# Tracing substitutions in an antibody Fv against a phage SprT-like protein

The target is SprT-like, from uncultured Caudovirales phage: MKYAIPTSFQLAAHRWKVRVVKLHGIYGDCDCDNHVIRIASHVDGKPTTMQQRYATFMHEFVHASLHTLGMDDSEQLAAGLEQMLFQLHKTARWKR

The starting Fv, numbered sequentially along its heavy (H:) and light (L:) chains, is: VH: QVQLQESGAEVMKPGASVKISCKATGYFYTPFDIEWMKQRPGGGLEYIGEINTDEGKAYYNEKFKGKATFTADTSSNTAYMQLSSLTSEDSAVYYCARLYHKNYYWGQGTTLTVSS VL: DIELTQSPATLSVTPGDSVSLSCRASQSIGYNLHWYQQKSHEPPRLLIKYATTRESGIPSRFSGSGSGTDFTLSINSVETEDFGMYFCGQRYSYLYTFGGGTKLEIK

Here is the predicted structure of the unmutated complex.
């Protein structure tokens, strides 16, 4: 199963960019005013895995979504939905 | 809200081995990195190393190679540190910790006493 | 290894005093310097992350400054609950290291 993340995507009226870059002390962040999500290729010089990057993208996508909807930001929601979306992705079965 | 729960205090004899656990509580289905630190009485913290639960890759501080061995069980969200060939120099509080996005979380600590 | 040298080893002060704790890195680590408070029989508590950013829930009397190699933790008007050990730590490299600590004690 592949844990790919997008390089860009549409969210309501805005095109968002996803940058995979070296970061310090964080796995990712959302520059929501400028519609950029950063995902760590490395945290403090330690490489991240594709599953970690995928999970981080889900987390930051929740922040982007809350911002887009004009809702209050919530780390609790971002963390919780990250876990639920990751589990959904890992366990979902699709019918042809 | 990420919580880390370590196993209870241990009293061990020299030459024995001990296995300390660190469990991530709540709903955690994503891979995680668990870091391990040692703190001797009155001393500062020493980084022992870490394990990535996704790939099972471990990094060890050179000082602790051969002393510490990390394993993890993703089905139970638990990381383990085994300390071998125990001596009185291993008596310390051992912490697990993790970075979760932007926040850093510590376990409560496991006190290890090695005495004859 | 990146060494962190803390000074002074001990600060004896009266509640209400303002203090500064120093941490010096053996090489430039940018802003990747973090300050922790530790009370007896407790795990460390993060106070300041990335040299200057106060962690959520930390009182405003705590502030951090510096970058590169020289870092300072300032406590404006020390309160009785502030006494204990203070450590700096760096996560610039994957071999994380910590300072030896500064003990803040009541005079």
């Amino acid at each position: 199963m592949k844990y790919a993340i997008p390089t860009s995507f549409q969210l309501a009226a805005h095109r968002w960019k996803v940058r995979v870059v070296k970061l310090h002390g964080i796995y990712g962040d959302c520059d929501c005013d400028n519609h950029v999500i950063r995902i760590a290729s490395h945290v403090d010089g330690k490489p991240t895995t594709m599953q970690q990057r995928y999970a981080t993208f889900m987390h930051e996508f929740v922040h982007a979504s809350l911002h887009t909807l004009g809702m209050d930001d919530s780390e609790q929601l971002a963390a919780g939905l990250e876990q639920m979306l990751f589990q959904l992705h890992k366990t979902a079965r699709w019918k042809r | 809200q990420v919580q880390l729960q370590e196993s209870g205090a241990e009293v061990m004899k020299p030459g024995a081995s001990v296995k300390i656990s660190c469990k991530a509580t709540g709903y955690f289905y994503t891979p995680f990195d668990i870091e391990w630190m040692k703190q001797r009485p009155g001393g500062g913290l020493e980084y022992i190393g870490e394990i990535n639960t996704d790939e099972g890759k471990a990094y060890y501080n050179e000082k602790f190679k051969g002393k510490a061995t990390f394993t993890a069980d993703t089905s139970s969200n638990t990381a383990y540190m085994q300390l071998s060939s125990l001596t009185s120099e291993d008596s310390a509080v051992y912490y697990c910790a993790r970075l979760y996005h932007k926040n850093y979380y510590w376990g409560q600590g496991t006190t290890l006493t090695v005495s004859s | 290894d990146i060494e962190l040298t803390q000074s002074p080893a001990t600060l004896s002060v009266t509640p209400g005093d303002s203090v500064s704790l120093s941490c010096r890195a053996s090489q430039s680590i940018g802003y990747n310097l973090h300050w922790y408070q530790q009370k007896s029989h407790e795990p460390p508590r993060l106070l300041i992350k990335y040299a200057t950013t106060r962690e959520s829930g930390i009182p405003s009397r705590f502030s951090g400054s510096g970058s590169g190699t020289d870092f300072t933790l300032s406590i404006n008007s020390v309160e009785t609950e502030d006494f204990g050990m203070y450590f700096c730590g760096q996560r610039y490299s994957y071999l994380y290291t910590f300072g030896g600590g500064t003990k803040l004690e009541i005079k």

Every structure and outcome here is a computed prediction, and none has been measured.

## Trial 1

What do the substitutions H:Y27F/L:N32W do to the starting design?

Result: Predicted binding is about the same, and the starting design remains the incumbent, or best so far. H:Phe27 rests against target Met84 just as the tyrosine does, suggesting the hydroxyl is dispensable. L:Trp32 turns a glancing contact with target His24 into packing, and L:Arg91 gains a salt bridge to target Asp44. L:Tyr50, however, stops packing against target Gly25.

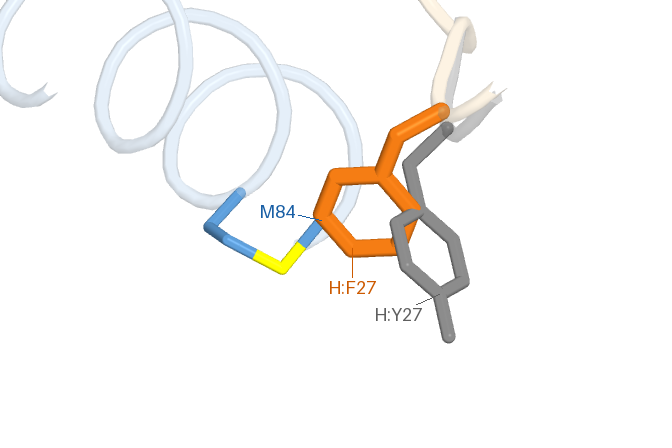
H:Y27F is shown beside target Met84, with the old side chain gray, the new one orange and target residues blue. Each close-up shows one of several predicted models, with close polar atoms joined by dashes; some don't hold up in repeat predictions, and the text doesn't count them.

## Trial 2

How does H:L99V, which shortens a CDR-H3 side chain, fare?

Result: The variant is predicted to bind more weakly. H:Leu99 lies against the target loop at Gly25 and Tyr27, whereas valine keeps no lasting contact. The backbone hydrogen bond between H:His101 and target Tyr27 also disappears, so leucine's reach probably helps hold the two loops together.

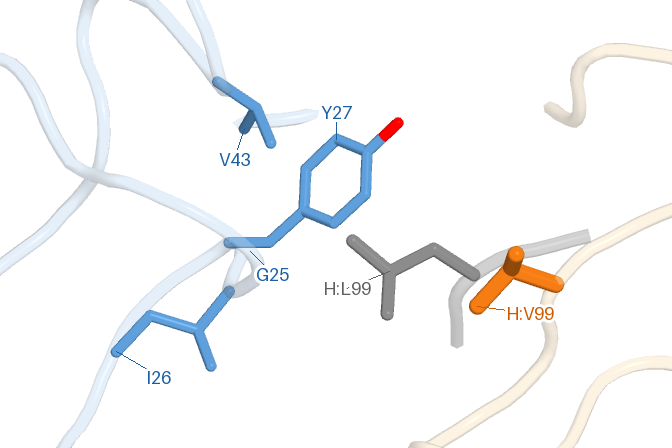
H:L99V is shown with target Gly25, Ile26, Tyr27 and Val43.

## Trial 3

What happens with H:L99T/H:H101K, both in CDR-H3?

Result: The pair is computed to be strongly unfavorable, and the complex cannot be modelled reliably. In the incumbent, H:His101 nestles against target Thr56 and His59 and hydrogen-bonds to His59 and Glu82. A flexible lysine may not reproduce the ring's geometry, but H:Leu99 is removed too, so the blame cannot be divided.

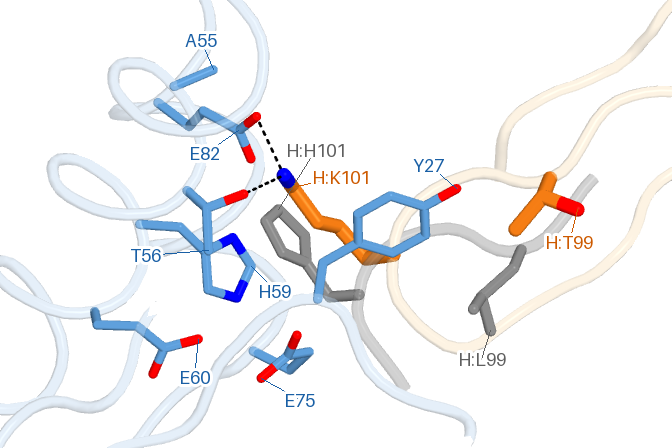
H:L99T/H:H101K is shown with target residues including Tyr27, Thr56, His59 and Glu82.

## Trial 4

And what of H:L99S/H:H101K?

Result: This is also a far poorer predicted binder, with no dependable placement on the target. Serine offers even less nonpolar surface than threonine for the target's Gly25 and Tyr27. Both pairs share the lysine, so comparing them does not separate the two positions.

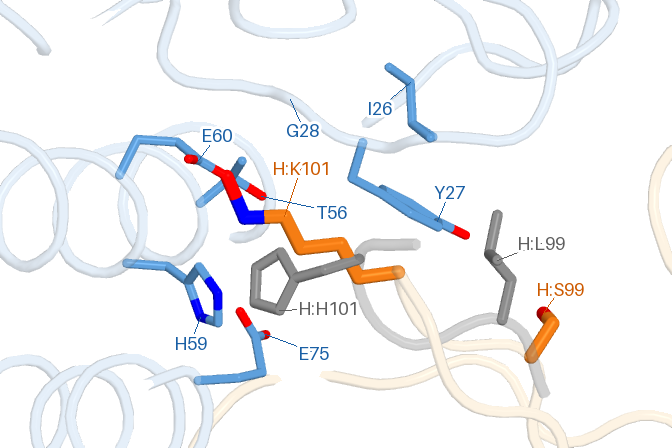
H:L99S/H:H101K is shown with target residues including Tyr27, His59 and Glu60.

## Trial 5

How does H:T30E/L:R91S, in CDR-H1 and CDR-L3, compare with the incumbent?

Result: It is predicted to bind much more weakly, and its position is uncertain. H:Thr30 sits among target Ala55, Glu82, Gln83 and Phe86, hydrogen-bonding to Gln83. A glutamate there could be repelled by Glu82. L:Arg91 only grazes target Asp44, but its loss may also contribute.

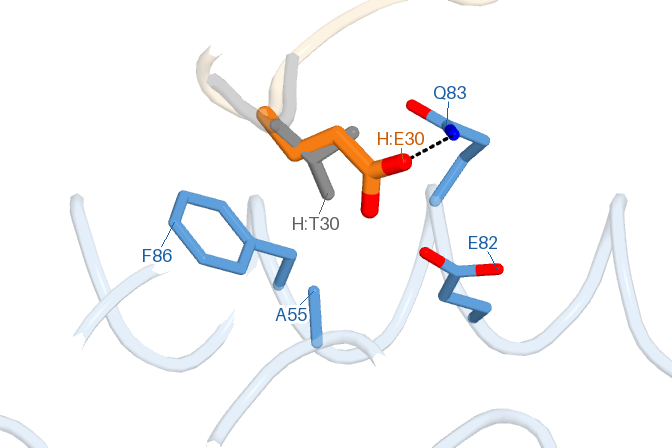
H:T30E is shown with target Ala55, Glu82, Gln83 and Phe86.

## Trial 6

What follows from H:Y27E/H:T30I, both in CDR-H1?

Result: The pair is computed to be roughly neutral, and the incumbent stays. H:Ile30 keeps none of threonine's contacts, while H:Glu27 packs against target Gln83 instead of Met84. The loop appears to compensate by resettling: H:Phe28 makes a backbone hydrogen bond to target Gln83, and H:Tyr29 reaches target Phe86. Threonine's contacts thus seem replaceable.

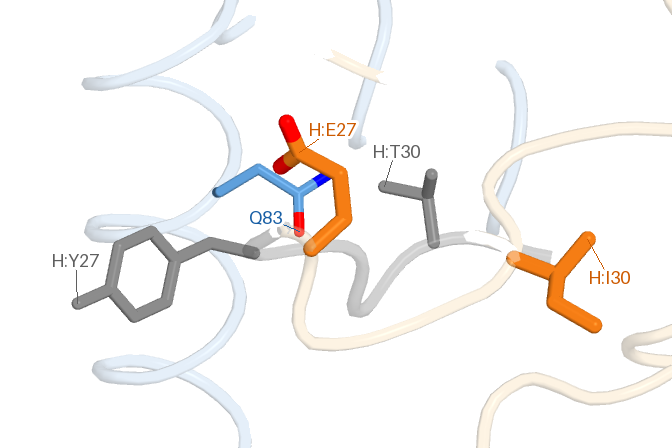
H:Y27E/H:T30I is shown near target Gln83, with the old binder laid onto the new pose.

## Trial 7

What is the effect of H:P31V in CDR-H1?

Result: The variant is predicted to bind more tightly and becomes the incumbent. Valine retains proline's packing against target Gln51, Gln52 and Phe86 and adds a backbone hydrogen bond to Gln52. Unlike proline, it has a free backbone NH and no ring constraining the chain, which may explain the gain. Nearby, H:Phe28 bonds through its backbone to target Gln83, and H:Tyr29 leaves target Met84 for Lys90.

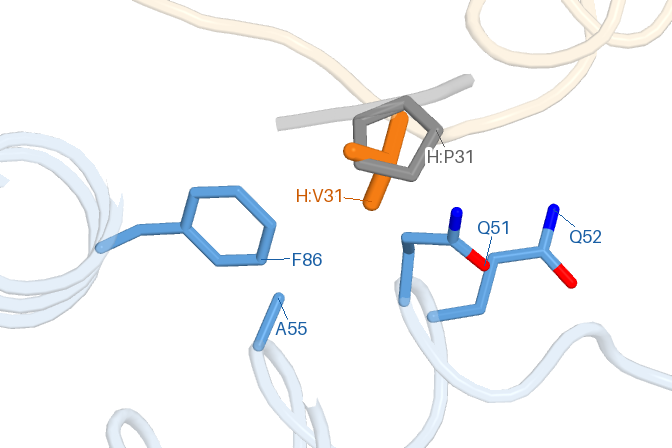
H:P31V is shown with target Gln51, Gln52, Ala55 and Phe86.

## Trial 8

How does the new incumbent respond to H:N52D/L:N32G?

Result: The pair is a much poorer predicted binder and yields no trustworthy complex. H:Asn52 in CDR-H2 merely brushes target Thr49 and Gln52, as L:Asn32 does His24 and Asp44. Such faint contacts do not explain so large a loss.

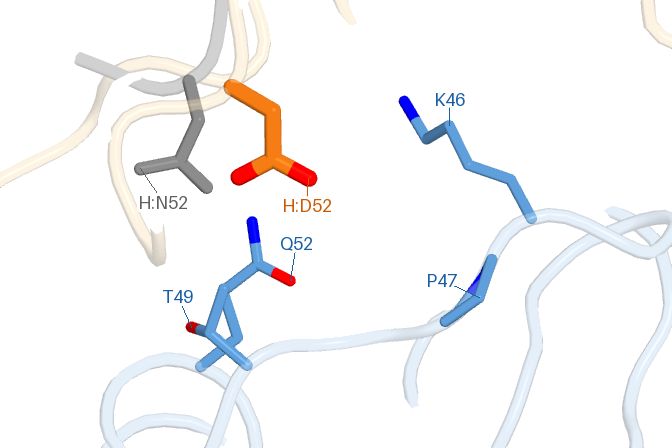
H:N52D is shown near target Lys46, Thr49 and Gln52, with the variant laid onto the earlier design's pose.

## Trial 9

What comes of introducing two acids with H:H101E/L:Y94D?

Result: Binding is predicted to be far weaker, with no clear docking arrangement. Glutamate would put a negative charge beside target Glu82, histidine's hydrogen-bond partner. Aspartate removes the ring that L:Tyr94 lays against target Lys46. Either change could be responsible.

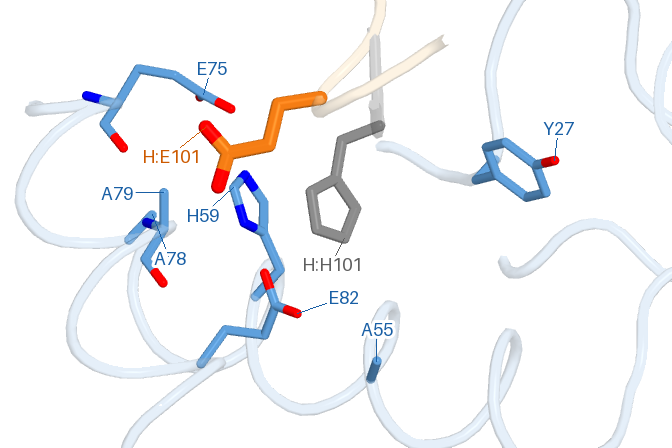
H:H101E is shown near target Tyr27, His59 and Glu82, with the variant laid onto the earlier design's pose.

## Trial 10

Where does H:D54T, in CDR-H2, leave the design?

Result: The substitution is computed to be unfavorable. H:Asp54 hydrogen-bonds to target Gln51, whereas threonine only rests against it. H:Tyr29 also loses its packing on target Lys90, and H:Phe32 on target Ala55. A carboxylate seems to suit this polar spot better.

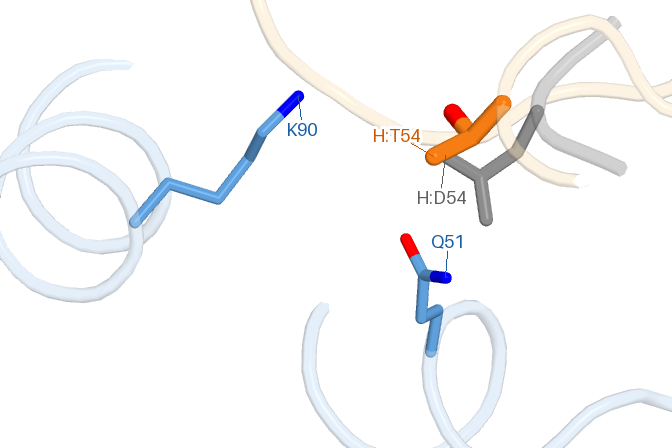
H:D54T is shown with target Gln51 and Lys90.

## Trial 11

How does H:Y100I, in CDR-H3, turn out?

Result: This single substitution gives a far poorer predicted binder that cannot be placed with confidence. H:Tyr100 lies against Ala79 on a target helix and hydrogen-bonds to Glu82 and Gln83. Isoleucine has neither its length nor its hydroxyl, suggesting that tyrosine's combination of packing and polar bonding anchors the interface.

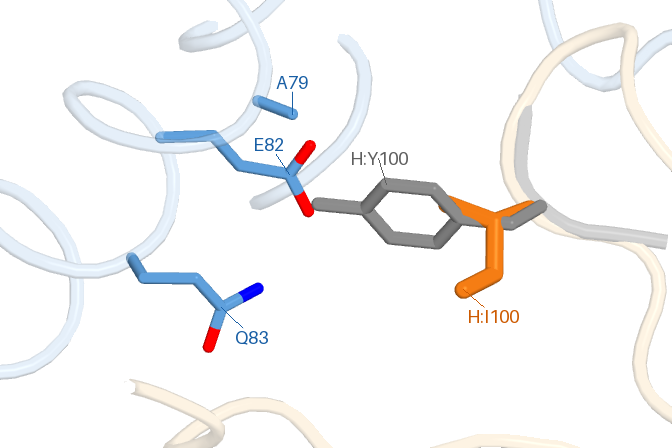
H:Y100I is shown with target Ala79, Glu82 and Gln83.

## Trial 12

What do H:F32W/H:D54L do together?

Result: They are computed to be highly unfavorable. H:Phe32 fits among target Tyr27, Gln52 and Ala55, but tryptophan only skims Gln52, perhaps because it is too bulky. H:Leu54, like threonine, packs against target Gln51 without hydrogen-bonding. H:Val31 and H:Asp33 both lose their bonds to target Gln52, though neither substitution can be singled out as the cause.

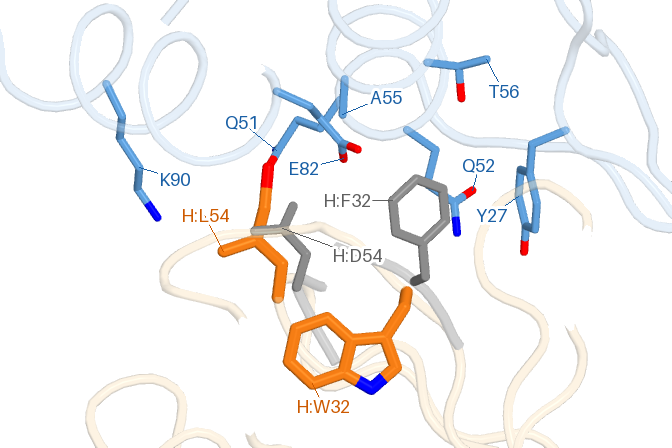
H:F32W/H:D54L is shown with target residues including Tyr27, Gln51, Gln52 and Ala55.

## Trial 13

What about H:N103T/L:Y31E, in CDR-H3 and CDR-L1?

Result: The variant is a better predicted binder, and both substitutions join H:P31V in the incumbent. Neither position holds a lasting contact with the target before or after, so the contacts leave the gain unexplained.

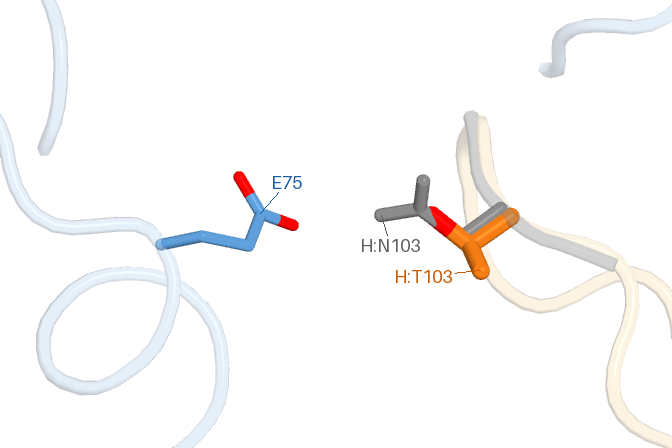
H:N103T is shown with target Glu75.

## Trial 14

How does H:L99H/L:Y96Q perform?

Result: It is predicted to bind much more weakly. H:His99 keeps leucine's packing against target Gly25 and Tyr27 and adds a hydrogen bond to the Gly25 backbone. L:Gln96 loses tyrosine's light touch on target Lys46. CDR-H1 also rearranges, with H:Phe28 losing its contacts to target Gln83 and Met84. A local gain can evidently accompany an overall loss, and either substitution might drive it.

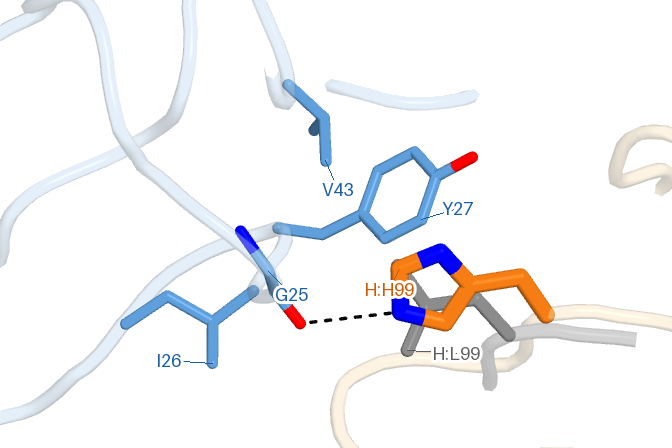
H:L99H is shown with target Gly25, Ile26, Tyr27 and Val43.

## Trial 15

What does L:Y94L change?

Result: The variant is a poorer predicted binder. Leucine still packs against target Lys46, and H:Asp54 gains a hydrogen bond to target Gln51, so the contacts offer no obvious reason. An aromatic face may simply suit lysine's long, charged side chain better.

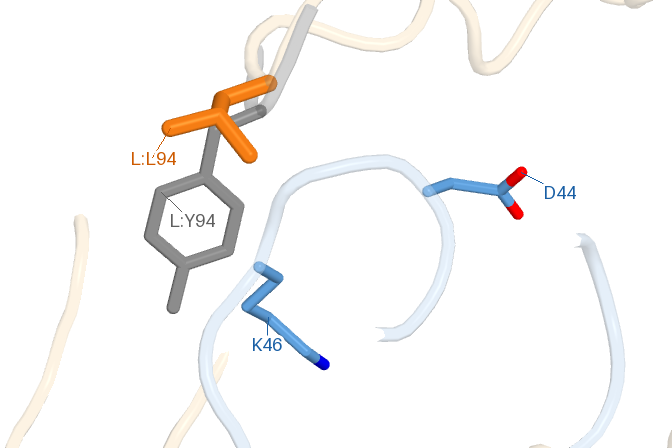
L:Y94L is shown with target Asp44 and Lys46.

## Trial 16

What is the outcome of H:Y29R?

Result: The substitution is computed to be strongly unfavorable. H:Tyr29 packs against target Phe86 and hydrogen-bonds to Lys90 and, through its backbone, to Gln83. Arginine packs against target Ala55 and Phe86 but makes neither bond. H:Asp54 also trades its salt bridge with target Lys90 for contact with Gln51. A positive charge near that lysine is plausibly disruptive.

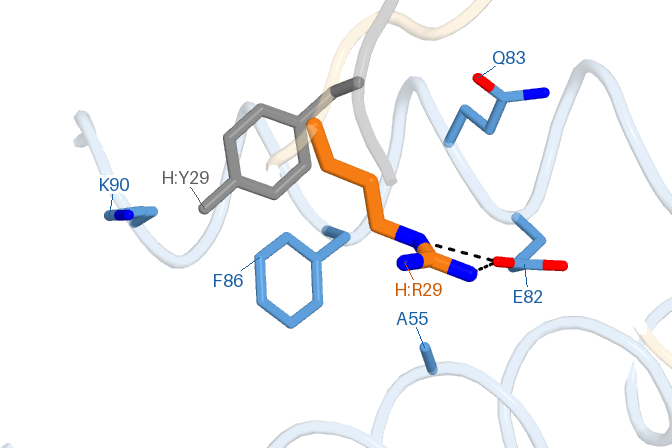
H:Y29R is shown with target Ala55, Glu82, Gln83, Phe86 and Lys90.

## Trial 17

How does L:N32G/L:S93A compare with the incumbent?

Result: The pair is predicted to bind more tightly and is carried forward. L:Gly32 gives up asparagine's hydrogen bond to target Asp44, but L:Ala93 forms a backbone-to-backbone bond with that residue, where serine has no stable contact. L:Tyr92 now packs against target Asp44 and Gly45. Smaller side chains may let CDR-L3 approach this loop, though neither is tested alone. L:N32G also appears in trial 8, so that loss probably reflects H:N52D or the different background.

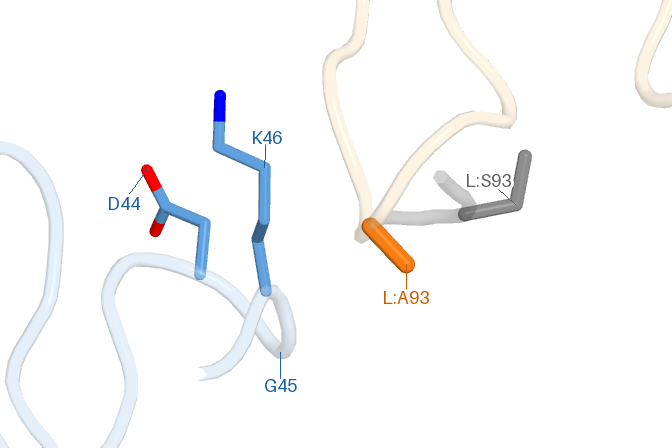
L:S93A is shown near target Asp44, Gly45 and Lys46, with the old binder laid onto the new pose.

## The best design and what the target wants

The best design carries H:P31V/H:N103T/L:Y31E/L:N32G/L:S93A. It is a far better predicted binder than the start, with a confidently modelled interface.

Its sequence is: VH: QVQLQESGAEVMKPGASVKISCKATGYFYTVFDIEWMKQRPGGGLEYIGEINTDEGKAYYNEKFKGKATFTADTSSNTAYMQLSSLTSEDSAVYYCARLYHKTYYWGQGTTLTVSS VL: DIELTQSPATLSVTPGDSVSLSCRASQSIGEGLHWYQQKSHEPPRLLIKYATTRESGIPSRFSGSGSGTDFTLSINSVETEDFGMYFCGQRYAYLYTFGGGTKLEIK

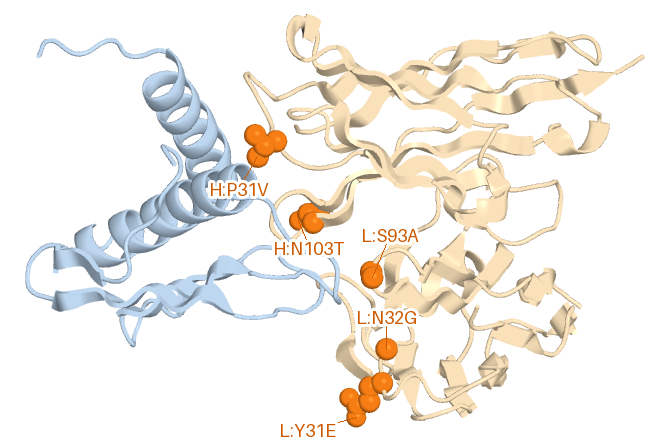
The final complex shows the target in pale blue, the binder in pale orange and the side chains that differ from the start as orange spheres.

In CDR-H3, the predictions favor leucine at H:99 against target Tyr27 and tyrosine at H:100 to bond with target Glu82 and Gln83. They also support histidine at H:101 beside target His59 and Glu82, although it is only ever replaced alongside another residue.

Against the target helices, they favor tyrosine at H:29 for Phe86 and Lys90, valine over proline at H:31 for Gln52, and aspartate at H:54 near Gln51 and Lys90. Phenylalanine at H:32 appears worth keeping, while H:27 is more tolerant.

The target's Lys46 is met by tyrosine at L:94 and by the acids H:Asp33, H:Glu35 and H:Glu50, which are never varied. Small residues at L:32 and L:93 are favored together, accompanied by a backbone bond to target Asp44.

The predictions argue against shortening H:Leu99, exchanging H:Tyr100 or L:Tyr94 for aliphatic residues, and placing arginine at H:29. With less certainty, since the evidence comes from paired substitutions, they also discourage acids near target Glu82, lysine at H:101 and extra bulk at H:32.